Swapping residues in a nanobody against a cupin-domain protein, step by step

The target is a Cupin 2 conserved barrel domain-containing protein from Rhodospirillales.

Target sequence: MSVQAYHQSLETKGYDAPVEKTWTPHRLNDTHTHDVDLYLYILDGEMTVSGPGYSTVCRPGDTIEVPGSQDHVEQVGDQGVRFLVATRPAGA

Starting nanobody, with residues numbered straight along the chain: QVQLQESGGGLVQPGGSLRLSCAASGDVSSIDLVGWYRQSPGKQRELVATIVIGSTGDHVYSVKGRFTISRENAKNAWYLQMNSLKPEDTGVYYCHALTDDLRLSWGQGTQVTVSS

Folding the sequences together gives this model.
């Protein structure tokens, strides 16, 4: 997906303005939930997002939505990751 | 974590103005985004205004041209200036902040009532 398409989809999906994040190589966010729904767009590097019955490697141009109540793990790749993240109140 | 408290709500006539304030305490340096939602009677919360705090400057988003959001450089307060108020602006206004751990914090809300 292009970054332009990601930005255009934010309003349609009811997300707030995105924040750019950079996370360091090998960062592990072990099993957790958020009180918000997340919508990520990978700008650079890679990150693996895993949950019950799935594991997805996200690379530049990839998106992933994570529901606020869903247990998940985030594992940052060897070169770090730079990404956009938008949030909305969970269950929206 | 951060804790948020709104102030400045009240009763105002149509065409009037109000300035809402949000005071933040706790780990305010971790805040990446601040803003305001409102909840009108019988409706879901809706986004009103947002500041995304970036390393090269802020990006400001406002749903209505009558409303302006601003913040303190220290990230410990932000404001919603509401001008030319209309009855449909009546509702509970909540400030919010997104921290770098992707947690969304809310205030308790402040009532704004616009009626003649």
């Amino acid at each position: 997906m292009s970054v332009q398409a990601y930005h255009q989809s934010l309003e349609t999906k009811g997300y707030d303005a995105p924040v750019e994040k950079t996370w360091t190589p090998h960062r592990l966010n072990d099993t957790h939930t958020h009180d918000v729904d997340l919508y990520l767009y990978i700008l650079d590097g890679e990150m693996t997002v895993s949950g019950p019955g799935y594991s997805t490697v996200c690379r530049p141009g990839d998106t992933i939505e994570v529901p606020g109540s869903q247990d998940h793990v985030e594992q940052v790749g060897d070169q770090g990751v730079r990404f956009l993240v938008a949030t909305r109140p969970a269950g929206a | 974590q951060v804790q948020l408290q709104e102030s400045g709500g009240g009763l105002v006539q149509p065409g009037g103005s109000l300035r809402l304030s949000c005071a933040a305490s706790g780990d305010v340096s971790s805040i990446d985004l601040v803003g305001w939602y409102r909840q009108s009677p019988g409706k879901q919360r809706e986004l009103v205004a947002t500041i995304v705090i970036g390393s090269t400057g802020d990006h400001v988003y406002s749903v209505k041209g009558r409303f302006t959001i601003s913040r303190e450089n220290a990230k410990n307060a932000w404001y919603l200036q509401m001008n030319s108020l209309k009855p449909e602006d009546t509702g509970v206004y909540y400030c919010h902040a997104l921290t770098d751990d992707l947690r969304l914090s809310w205030g308790q809300g402040t009532q704004v009532t616009v009626s003649s």

All structures and binding outcomes here were computed, with a model's view of the interface standing in for any laboratory measurement.

The first step made three changes in CDR3: Asp101Ala, Leu102Val and Leu104Ile. For the binder carrying them, association with the target was predicted to be strongly disfavored relative to the starting design, which was the best design so far. In that design, Leu102 lay against the target's Trp23 and Val85, Leu104 sat on its Val36, and Asp101 only grazed His34. With the changes, the model gave no placement reliable enough to read contacts from. Valine is smaller than leucine and may fill the greasy patch less well, but the three changes can't be separated. The starting design stayed in place.

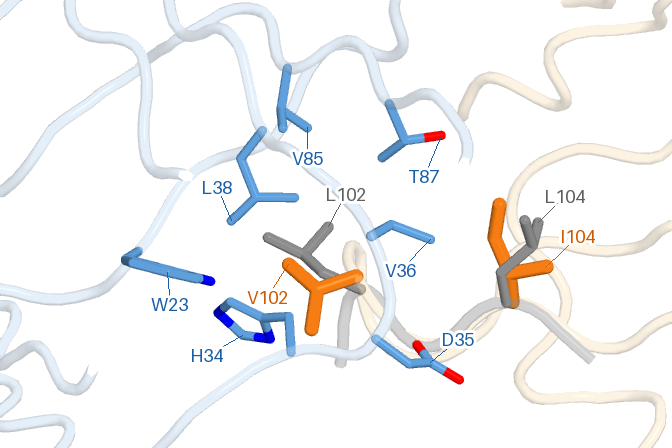
Close-up of Leu102Val and Leu104Ile near target residues Trp23, Val36 and Val85, with the old side chains in gray, the new ones in orange and the target's residues in blue. In every panel, a dashed line is a polar contact in that particular model; some don't hold up in repeat predictions, and the text doesn't count them.

The next step paired Asp32Ala in CDR1 with Leu102Ile in CDR3. This variant showed much reduced predicted binding to the target. Asp32 had rested on the target's Val19 and formed a salt bridge with its Lys21, while Leu102 held its place by Trp23 and Val85. No trustworthy pose came back for the variant. Alanine has no charge to offer Lys21, which probably hurt, though the isoleucine may have contributed. Neither change was kept.

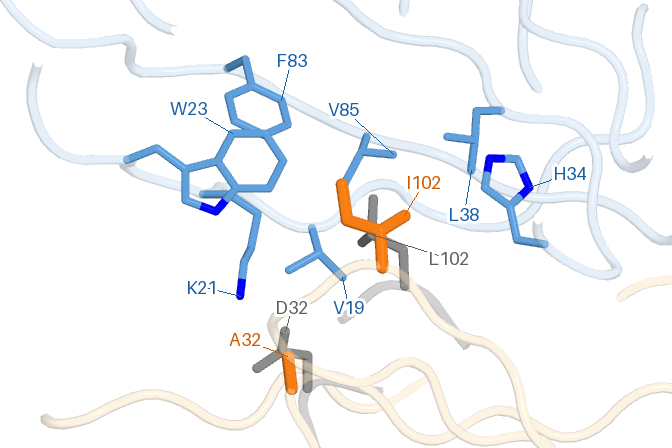
Close-up of Asp32Ala and Leu102Ile, with target residues Val19, Lys21, Trp23 and Val85 among those drawn.

Then came Leu98Tyr with Leu102Ile, both in CDR3. On this prediction, the pair would make binding far weaker. Leu98 had packed against the target's Thr87, and Leu102 against Trp23 and Val85. Again the model could not settle the complex. Tyrosine is bulkier than leucine and may not fit beside Thr87, but isoleucine was present here too, so the blame stays shared. The starting design still led.

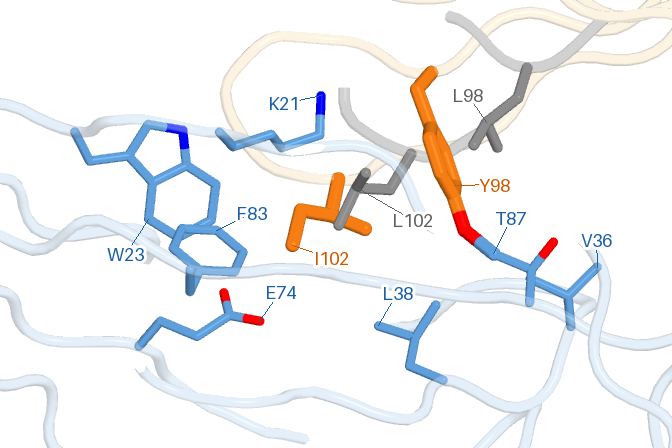
Close-up of Leu98Tyr and Leu102Ile, with target residues Trp23, Val36, Leu38 and Thr87 among those drawn.

Asp101Glu and Leu102Ile were tried together next. Carrying them, the complex with the target was modelled as far less stable than the best design so far. Asp101 had made only a marginal contact with the target's His34, and glutamate keeps the same negative charge, so a change of charge can't be the reason. Leu102 had the firmer contacts, with Trp23 and Val85, but the variant's own contacts could not be read with any confidence. Both changes were dropped.

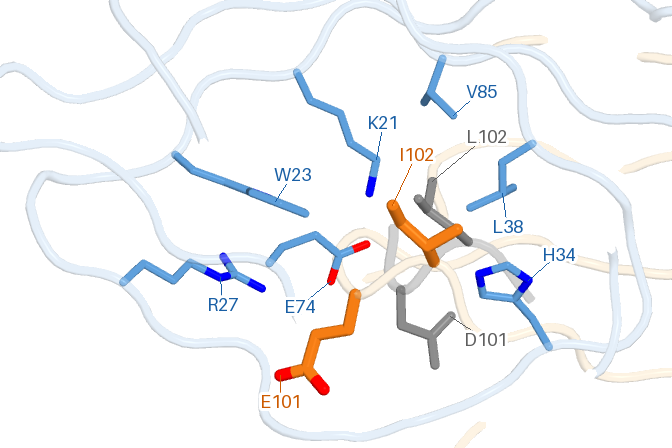
Close-up of Asp101Glu and Leu102Ile, with target residues Trp23, His34 and Val85 among those drawn.

The following step moved to CDR2 with Ile53Leu and Gly54Thr. The binder carrying both was predicted to bind the target more readily, a plain improvement. Neither position had a steady contact with the target before, and neither gained one, so the contacts don't explain the result. The two changes were also never tested apart. Leu53 and Thr54 were carried forward, making this the best design so far.

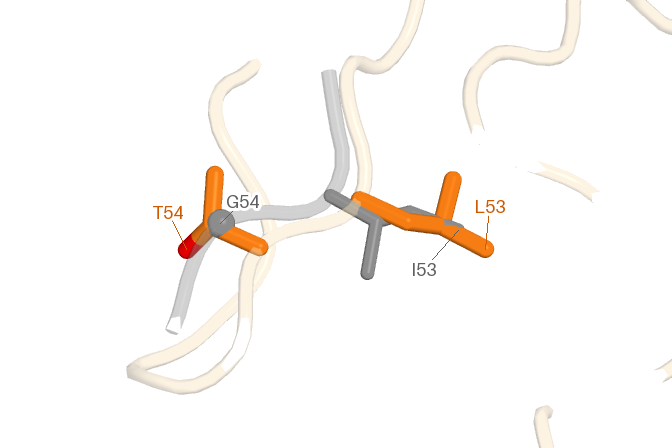
Close-up of Ile53Leu and Gly54Thr, where no target residue is close enough to be drawn.

On that background, Leu98Thr and Leu102Gln were assessed. The binder was predicted to underperform the best design so far by a wide margin. Leu98 had still been packing on the target's Thr87, and Leu102 now sat among His34, Leu38 and Val85. The variant gave no dependable pose. Glutamine's polar end is a poor match for Leu38 and Val85, a likely part of the problem, although Thr98 may have added to it. Both leucines stayed.

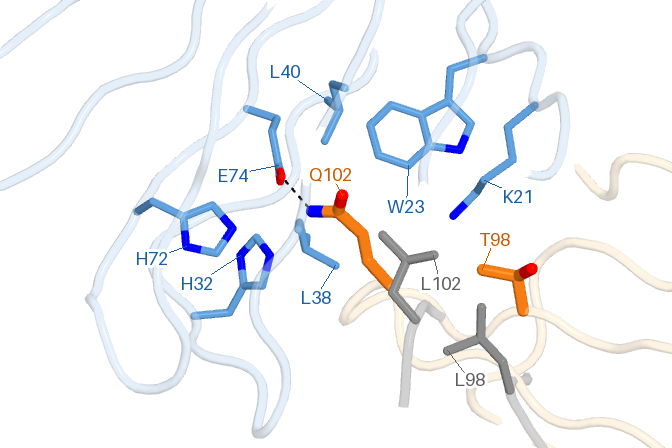
Close-up of Leu98Thr and Leu102Gln, with target residues Lys21, Trp23 and Leu38 among those drawn.

Next were Val34Met in CDR1, Ser55Ala in CDR2 and Leu102Tyr in CDR3. For the binder carrying all three, association with the target was predicted to be strongly disfavored relative to the best design so far. Yet Tyr102 kept leucine's contacts with the target's His34, Leu38 and Val85 and added Lys21, while positions 34 and 55 had no steady contact before or after. The contacts therefore don't account for the drop. Tyrosine's polar hydroxyl may sit badly in a largely greasy spot, but that is only a guess. None of the three was kept.

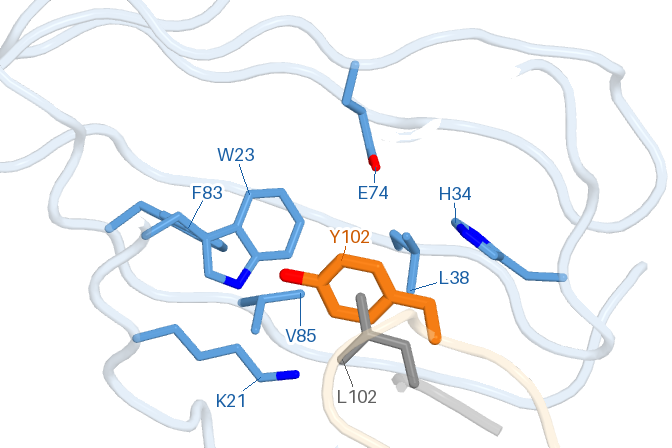
Close-up of Leu102Tyr, with target residues Lys21, His34, Leu38 and Val85 among those drawn.

A broader swap followed: Leu33Ser in CDR1, with Leu102Asp and Leu104Thr in CDR3. This variant showed much reduced predicted binding to the target. Before, Leu33 touched the target's Val19, Leu102 sat by His34, Leu38 and Val85, and Leu104 packed on Val36 while its backbone hydrogen bonded with Asp35. Afterwards no contact could be assigned with confidence. Three hydrophobic side chains had become polar or charged, which probably cost greasy contact, though their shares are unknown. The best design so far was unchanged.

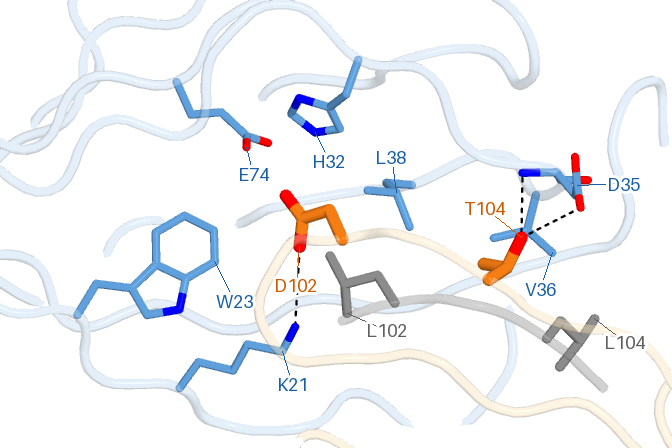
Close-up of Leu102Asp and Leu104Thr, with target residues Asp35, Val36 and Leu38 among those drawn.

Leu33Pro, Asp100Glu and Leu102Ser came next. On this prediction, the trio would make binding far weaker. Leu33 had packed on the target's Val19, the backbone of Asp100 had hydrogen bonded with Lys21, and Leu102 had its usual place by His34, Leu38 and Val85. The variant's pose was too uncertain to compare. Serine is small and polar, so it likely leaves that last patch poorly covered, but the other two changes can't be cleared. All three were set aside.

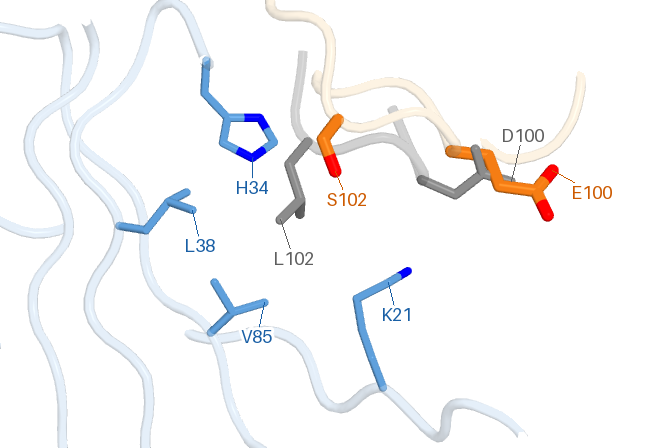
Close-up of Leu102Ser and Asp100Glu near target residues Lys21, His34, Leu38 and Val85, with the variant laid onto the earlier design's pose.

Asp101His and Leu102Phe were then made together. Carrying them, the complex with the target was predicted to be about as stable as the best design so far. Phe102 kept the contacts with the target's His34, Leu38 and Val85 and added Trp23, while His101 only brushed His34, as Asp101 had. Elsewhere, Leu104 gained a contact with Pro89, but the Asp100 backbone lost its hydrogen bond with Lys21. Phenylalanine is larger but still hydrophobic, which may be why it was tolerated. With no clear gain, neither change was carried forward.

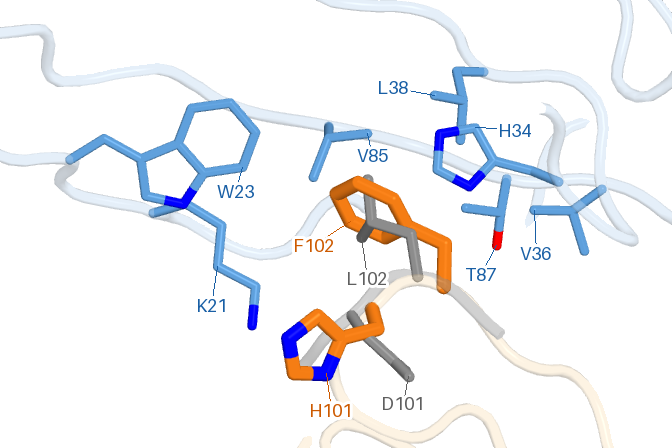
Close-up of Asp101His and Leu102Phe, with target residues Trp23, His34, Leu38 and Val85 among those drawn.

The next step combined Thr56Ser in CDR2 with Asp100His and Leu104Tyr in CDR3. The binder with these changes was predicted to bind the target more readily, again a plain improvement. Leu104 had packed only on the target's Val36. Tyr104 kept that contact, added Thr87, Arg88 and Pro89, and used its side chain to hydrogen bond with Thr87 and with the backbone of Thr87 and Arg88. The backbone of residue 100 held its bond with Lys21 through the change to histidine, and position 56 had no steady contact either way. Arg103 also gained a hydrogen bond to the backbone of Thr33. Tyrosine's ring and hydroxyl plausibly explain much of this, but the three changes arrived together. All were carried forward.

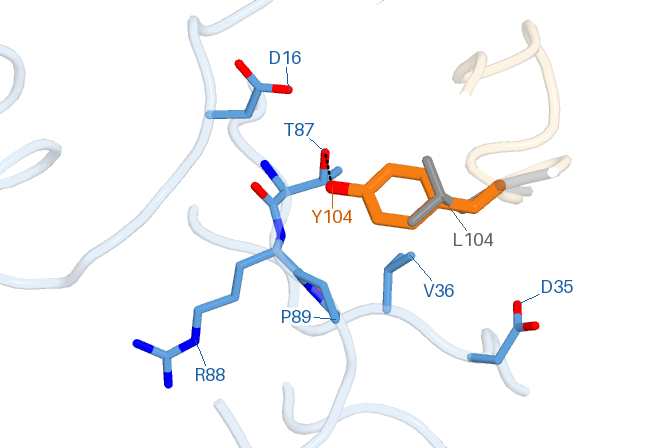
Close-up of Leu104Tyr, with target residues Val36, Thr87, Arg88 and Pro89 among those drawn.

Asp32Glu, Asp101Lys and Leu102Ile were assessed on this new background. The binder was predicted to underperform the best design so far by a wide margin. Asp32 had its salt bridge with the target's Lys21, and Leu102 now touched Lys21, His34, Leu38 and Val85, with a backbone hydrogen bond to His34. The variant had no pose firm enough to interpret. Glutamate keeps the negative charge but is longer, so length may matter at position 32, if that change was at fault at all. None was kept.

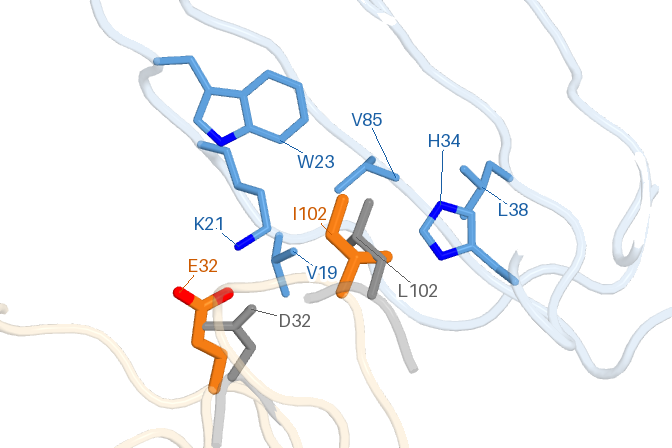
Close-up of Asp32Glu and Leu102Ile, with target residues Lys21, His34, Leu38 and Val85 among those drawn and the variant laid onto the earlier design's pose.

Next, His100Asp and Tyr104Leu put two starting residues back while Ser56 stayed. For this binder, association with the target was predicted to be strongly disfavored relative to the best design so far. Asp100 formed salt bridges with the target's Lys21 and Arg27, but Leu104 touched only Val36, and Thr50 and His96 lost their hydrogen bonds to Asp16. Leucine's side chain can't hydrogen bond, which probably matters here. The result also suggests that Ser56 alone did not supply the earlier gain, though it can't divide credit between His100 and Tyr104. Both were retained.

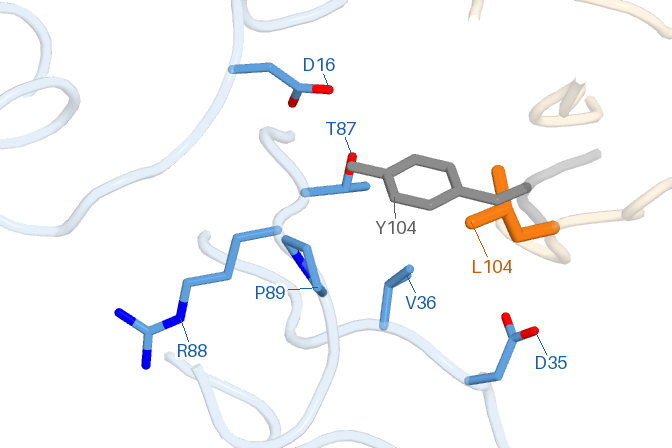
Close-up of Tyr104Leu, with target residues Val36, Thr87, Arg88 and Pro89 among those drawn.

Leu33Lys, Arg103Asn and Tyr104Ile followed. This variant showed much reduced predicted binding to the target. Lys33 did gain a salt bridge with the target's Asp16, where Leu33 had made only slight contact. Against that, Asn103 lost Arg103's hydrogen bond to the Thr33 backbone, Ile104 kept only Val36, and Thr50 and His96 let go of Asp16. One new charge pair seemingly did not offset those losses. The best design so far stood.

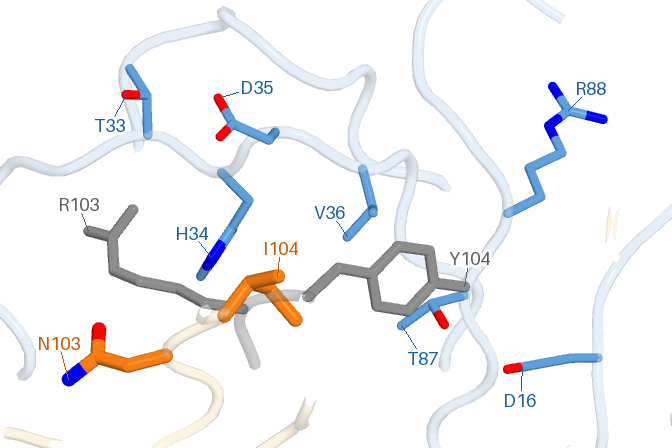
Close-up of Arg103Asn and Tyr104Ile, with target residues Thr33, Val36, Thr87 and Arg88 among those drawn.

Asp101Gln, Leu102Ser and Tyr104Trp were tried next. On this prediction, they would make binding far weaker. Tyr104 had been packed and hydrogen bonded around the target's Thr87 and Arg88, and Leu102 had been set against Leu38 and Val85. The model offered no reliable arrangement for the replacements. Tryptophan is aromatic but bulkier and lacks tyrosine's hydroxyl, a possible reason, with Ser102 an equally plausible one. All three were rejected.

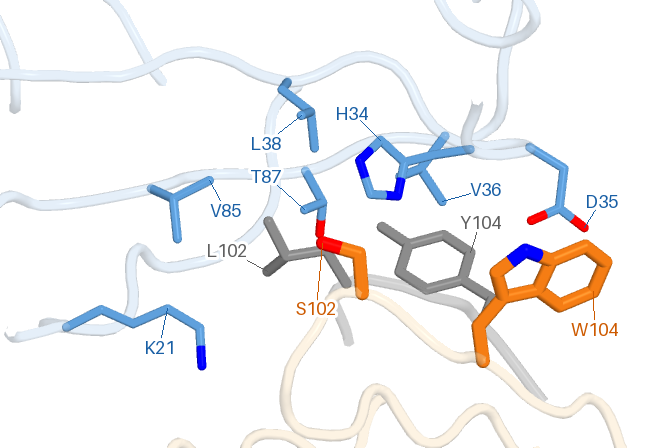
Close-up of Leu102Ser and Tyr104Trp, with target residues Leu38, Val85 and Thr87 among those drawn and the variant laid onto the earlier design's pose.

Asp101Gly and Leu102Ile came after that. Carrying them, the complex with the target was modelled as far less stable than the best design so far. Asp101 had barely met the target's His34, whereas Leu102 was in contact with Lys21, His34, Leu38 and Val85. No confident contacts could be read afterwards. Isoleucine is as hydrophobic as leucine and similar in size, so if it was at fault, its different branching is the likelier cause. Neither change was kept.

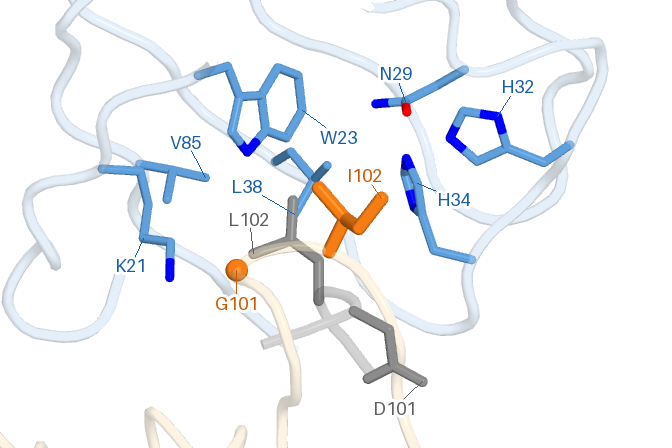
Close-up of Asp101Gly and Leu102Ile, with target residues His34, Leu38 and Val85 among those drawn.

Thr50Lys in CDR2 and His96Asn in CDR3 were then paired. The binder was predicted to bind the target far less readily. Thr50 and His96 had both hydrogen bonded with the target's Asp16, and the variant's pose was too unsure to show what replaced those bonds. Lysine's positive charge should suit Asp16, so its greater length and bulk may be the trouble, though His96Asn could be responsible instead. Thr50 and His96 stayed.

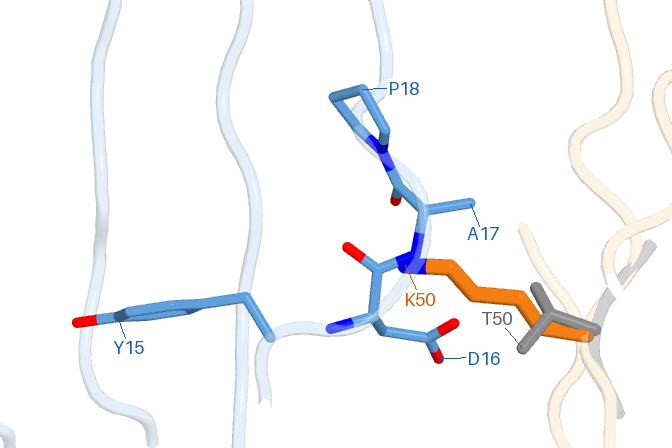
Close-up of Thr50Lys near target residues Tyr15, Asp16, Ala17 and Pro18, with the variant laid onto the earlier design's pose.

The same area was changed again with Leu33Arg and His96Pro. The binder was predicted to underperform the best design so far by a wide margin. Leu33 had only skimmed the target's Asp16 and Ala17, while His96 had its hydrogen bond to Asp16. No settled pose emerged. Proline's side chain can't make such a bond, a likely cost, but Arg33 was not tested alone. Both changes were discarded.

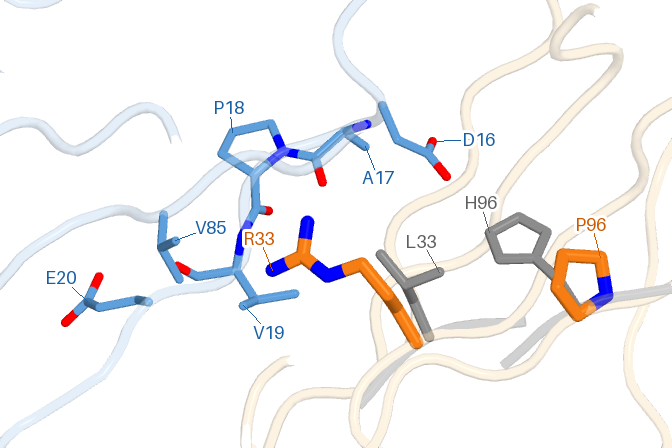
Close-up of Leu33Arg and His96Pro, with target residues Asp16, Ala17 and Val19 among those drawn and the variant laid onto the earlier design's pose.

Another step made Val52Tyr in CDR2, with His100Glu and Leu102Asn in CDR3. For the binder carrying them, association with the target was predicted to be strongly disfavored relative to the best design so far. Val52 had lightly touched the target's Ala17, Pro18 and Val19, the His100 backbone had bonded with Lys21, and Leu102 had covered Leu38 and Val85. The variant's contacts could not be resolved. Polar asparagine is a poor partner for that last pair, though the other changes may have mattered too. None was carried forward.

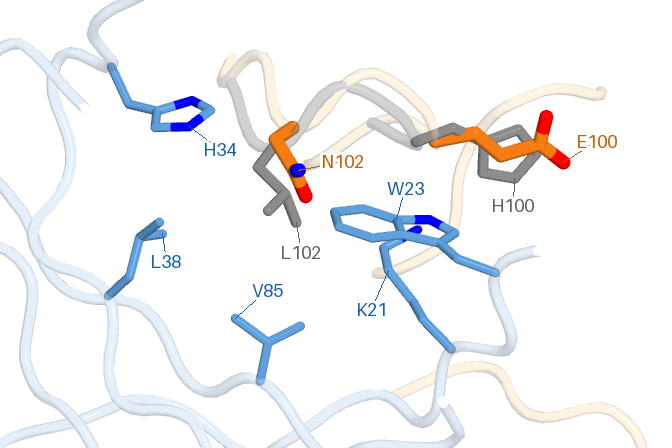
Close-up of His100Glu and Leu102Asn near target residues Lys21, Trp23, His34, Leu38 and Val85, with the variant laid onto the earlier design's pose.

The overall best was therefore the design carrying Ile53Leu, Gly54Thr, Thr56Ser, Asp100His and Leu104Tyr. It was predicted to bind far better than the starting nanobody, with moderate confidence in its modelled interface.

Final nanobody sequence: QVQLQESGGGLVQPGGSLRLSCAASGDVSSIDLVGWYRQSPGKQRELVATIVLTSSGDHVYSVKGRFTISRENAKNAWYLQMNSLKPEDTGVYYCHALTHDLRYSWGQGTQVTVSS

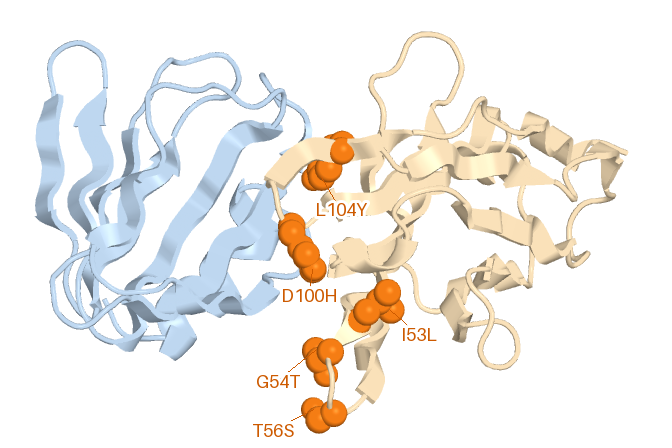
The whole final complex, with the target in pale blue, the binder in pale orange and the side chains that differ from the start shown as orange spheres.

For this target, the predictions favor a hydrophobic side chain at binder position 102, set against the target's His34, Leu38 and Val85. Leucine served best and phenylalanine about equally well, while polar or charged replacements all came out far worse, as did valine, isoleucine and tyrosine, always alongside other changes. At position 104 they favor tyrosine, which can both pack and hydrogen bond around Thr87 and Arg88. Leucine, isoleucine and tryptophan there each accompanied a large predicted loss. Asp32 suits Lys21 through its charge, and Thr50 and His96 suit Asp16 through hydrogen bonds. Every replacement tried at these three positions fared far worse, but never alone. Leu98 beside Thr87 and Arg103 beside Thr33 also look worth keeping, on thinner evidence. Position 33 gave no gain with small, rigid or positively charged residues, even when lysine paired with Asp16. Leu53 and Thr54 are favored as a pair, for reasons the contacts don't show. The main things to avoid are polar groups against Leu38 and Val85, and trading the Tyr104 network for a single new salt bridge.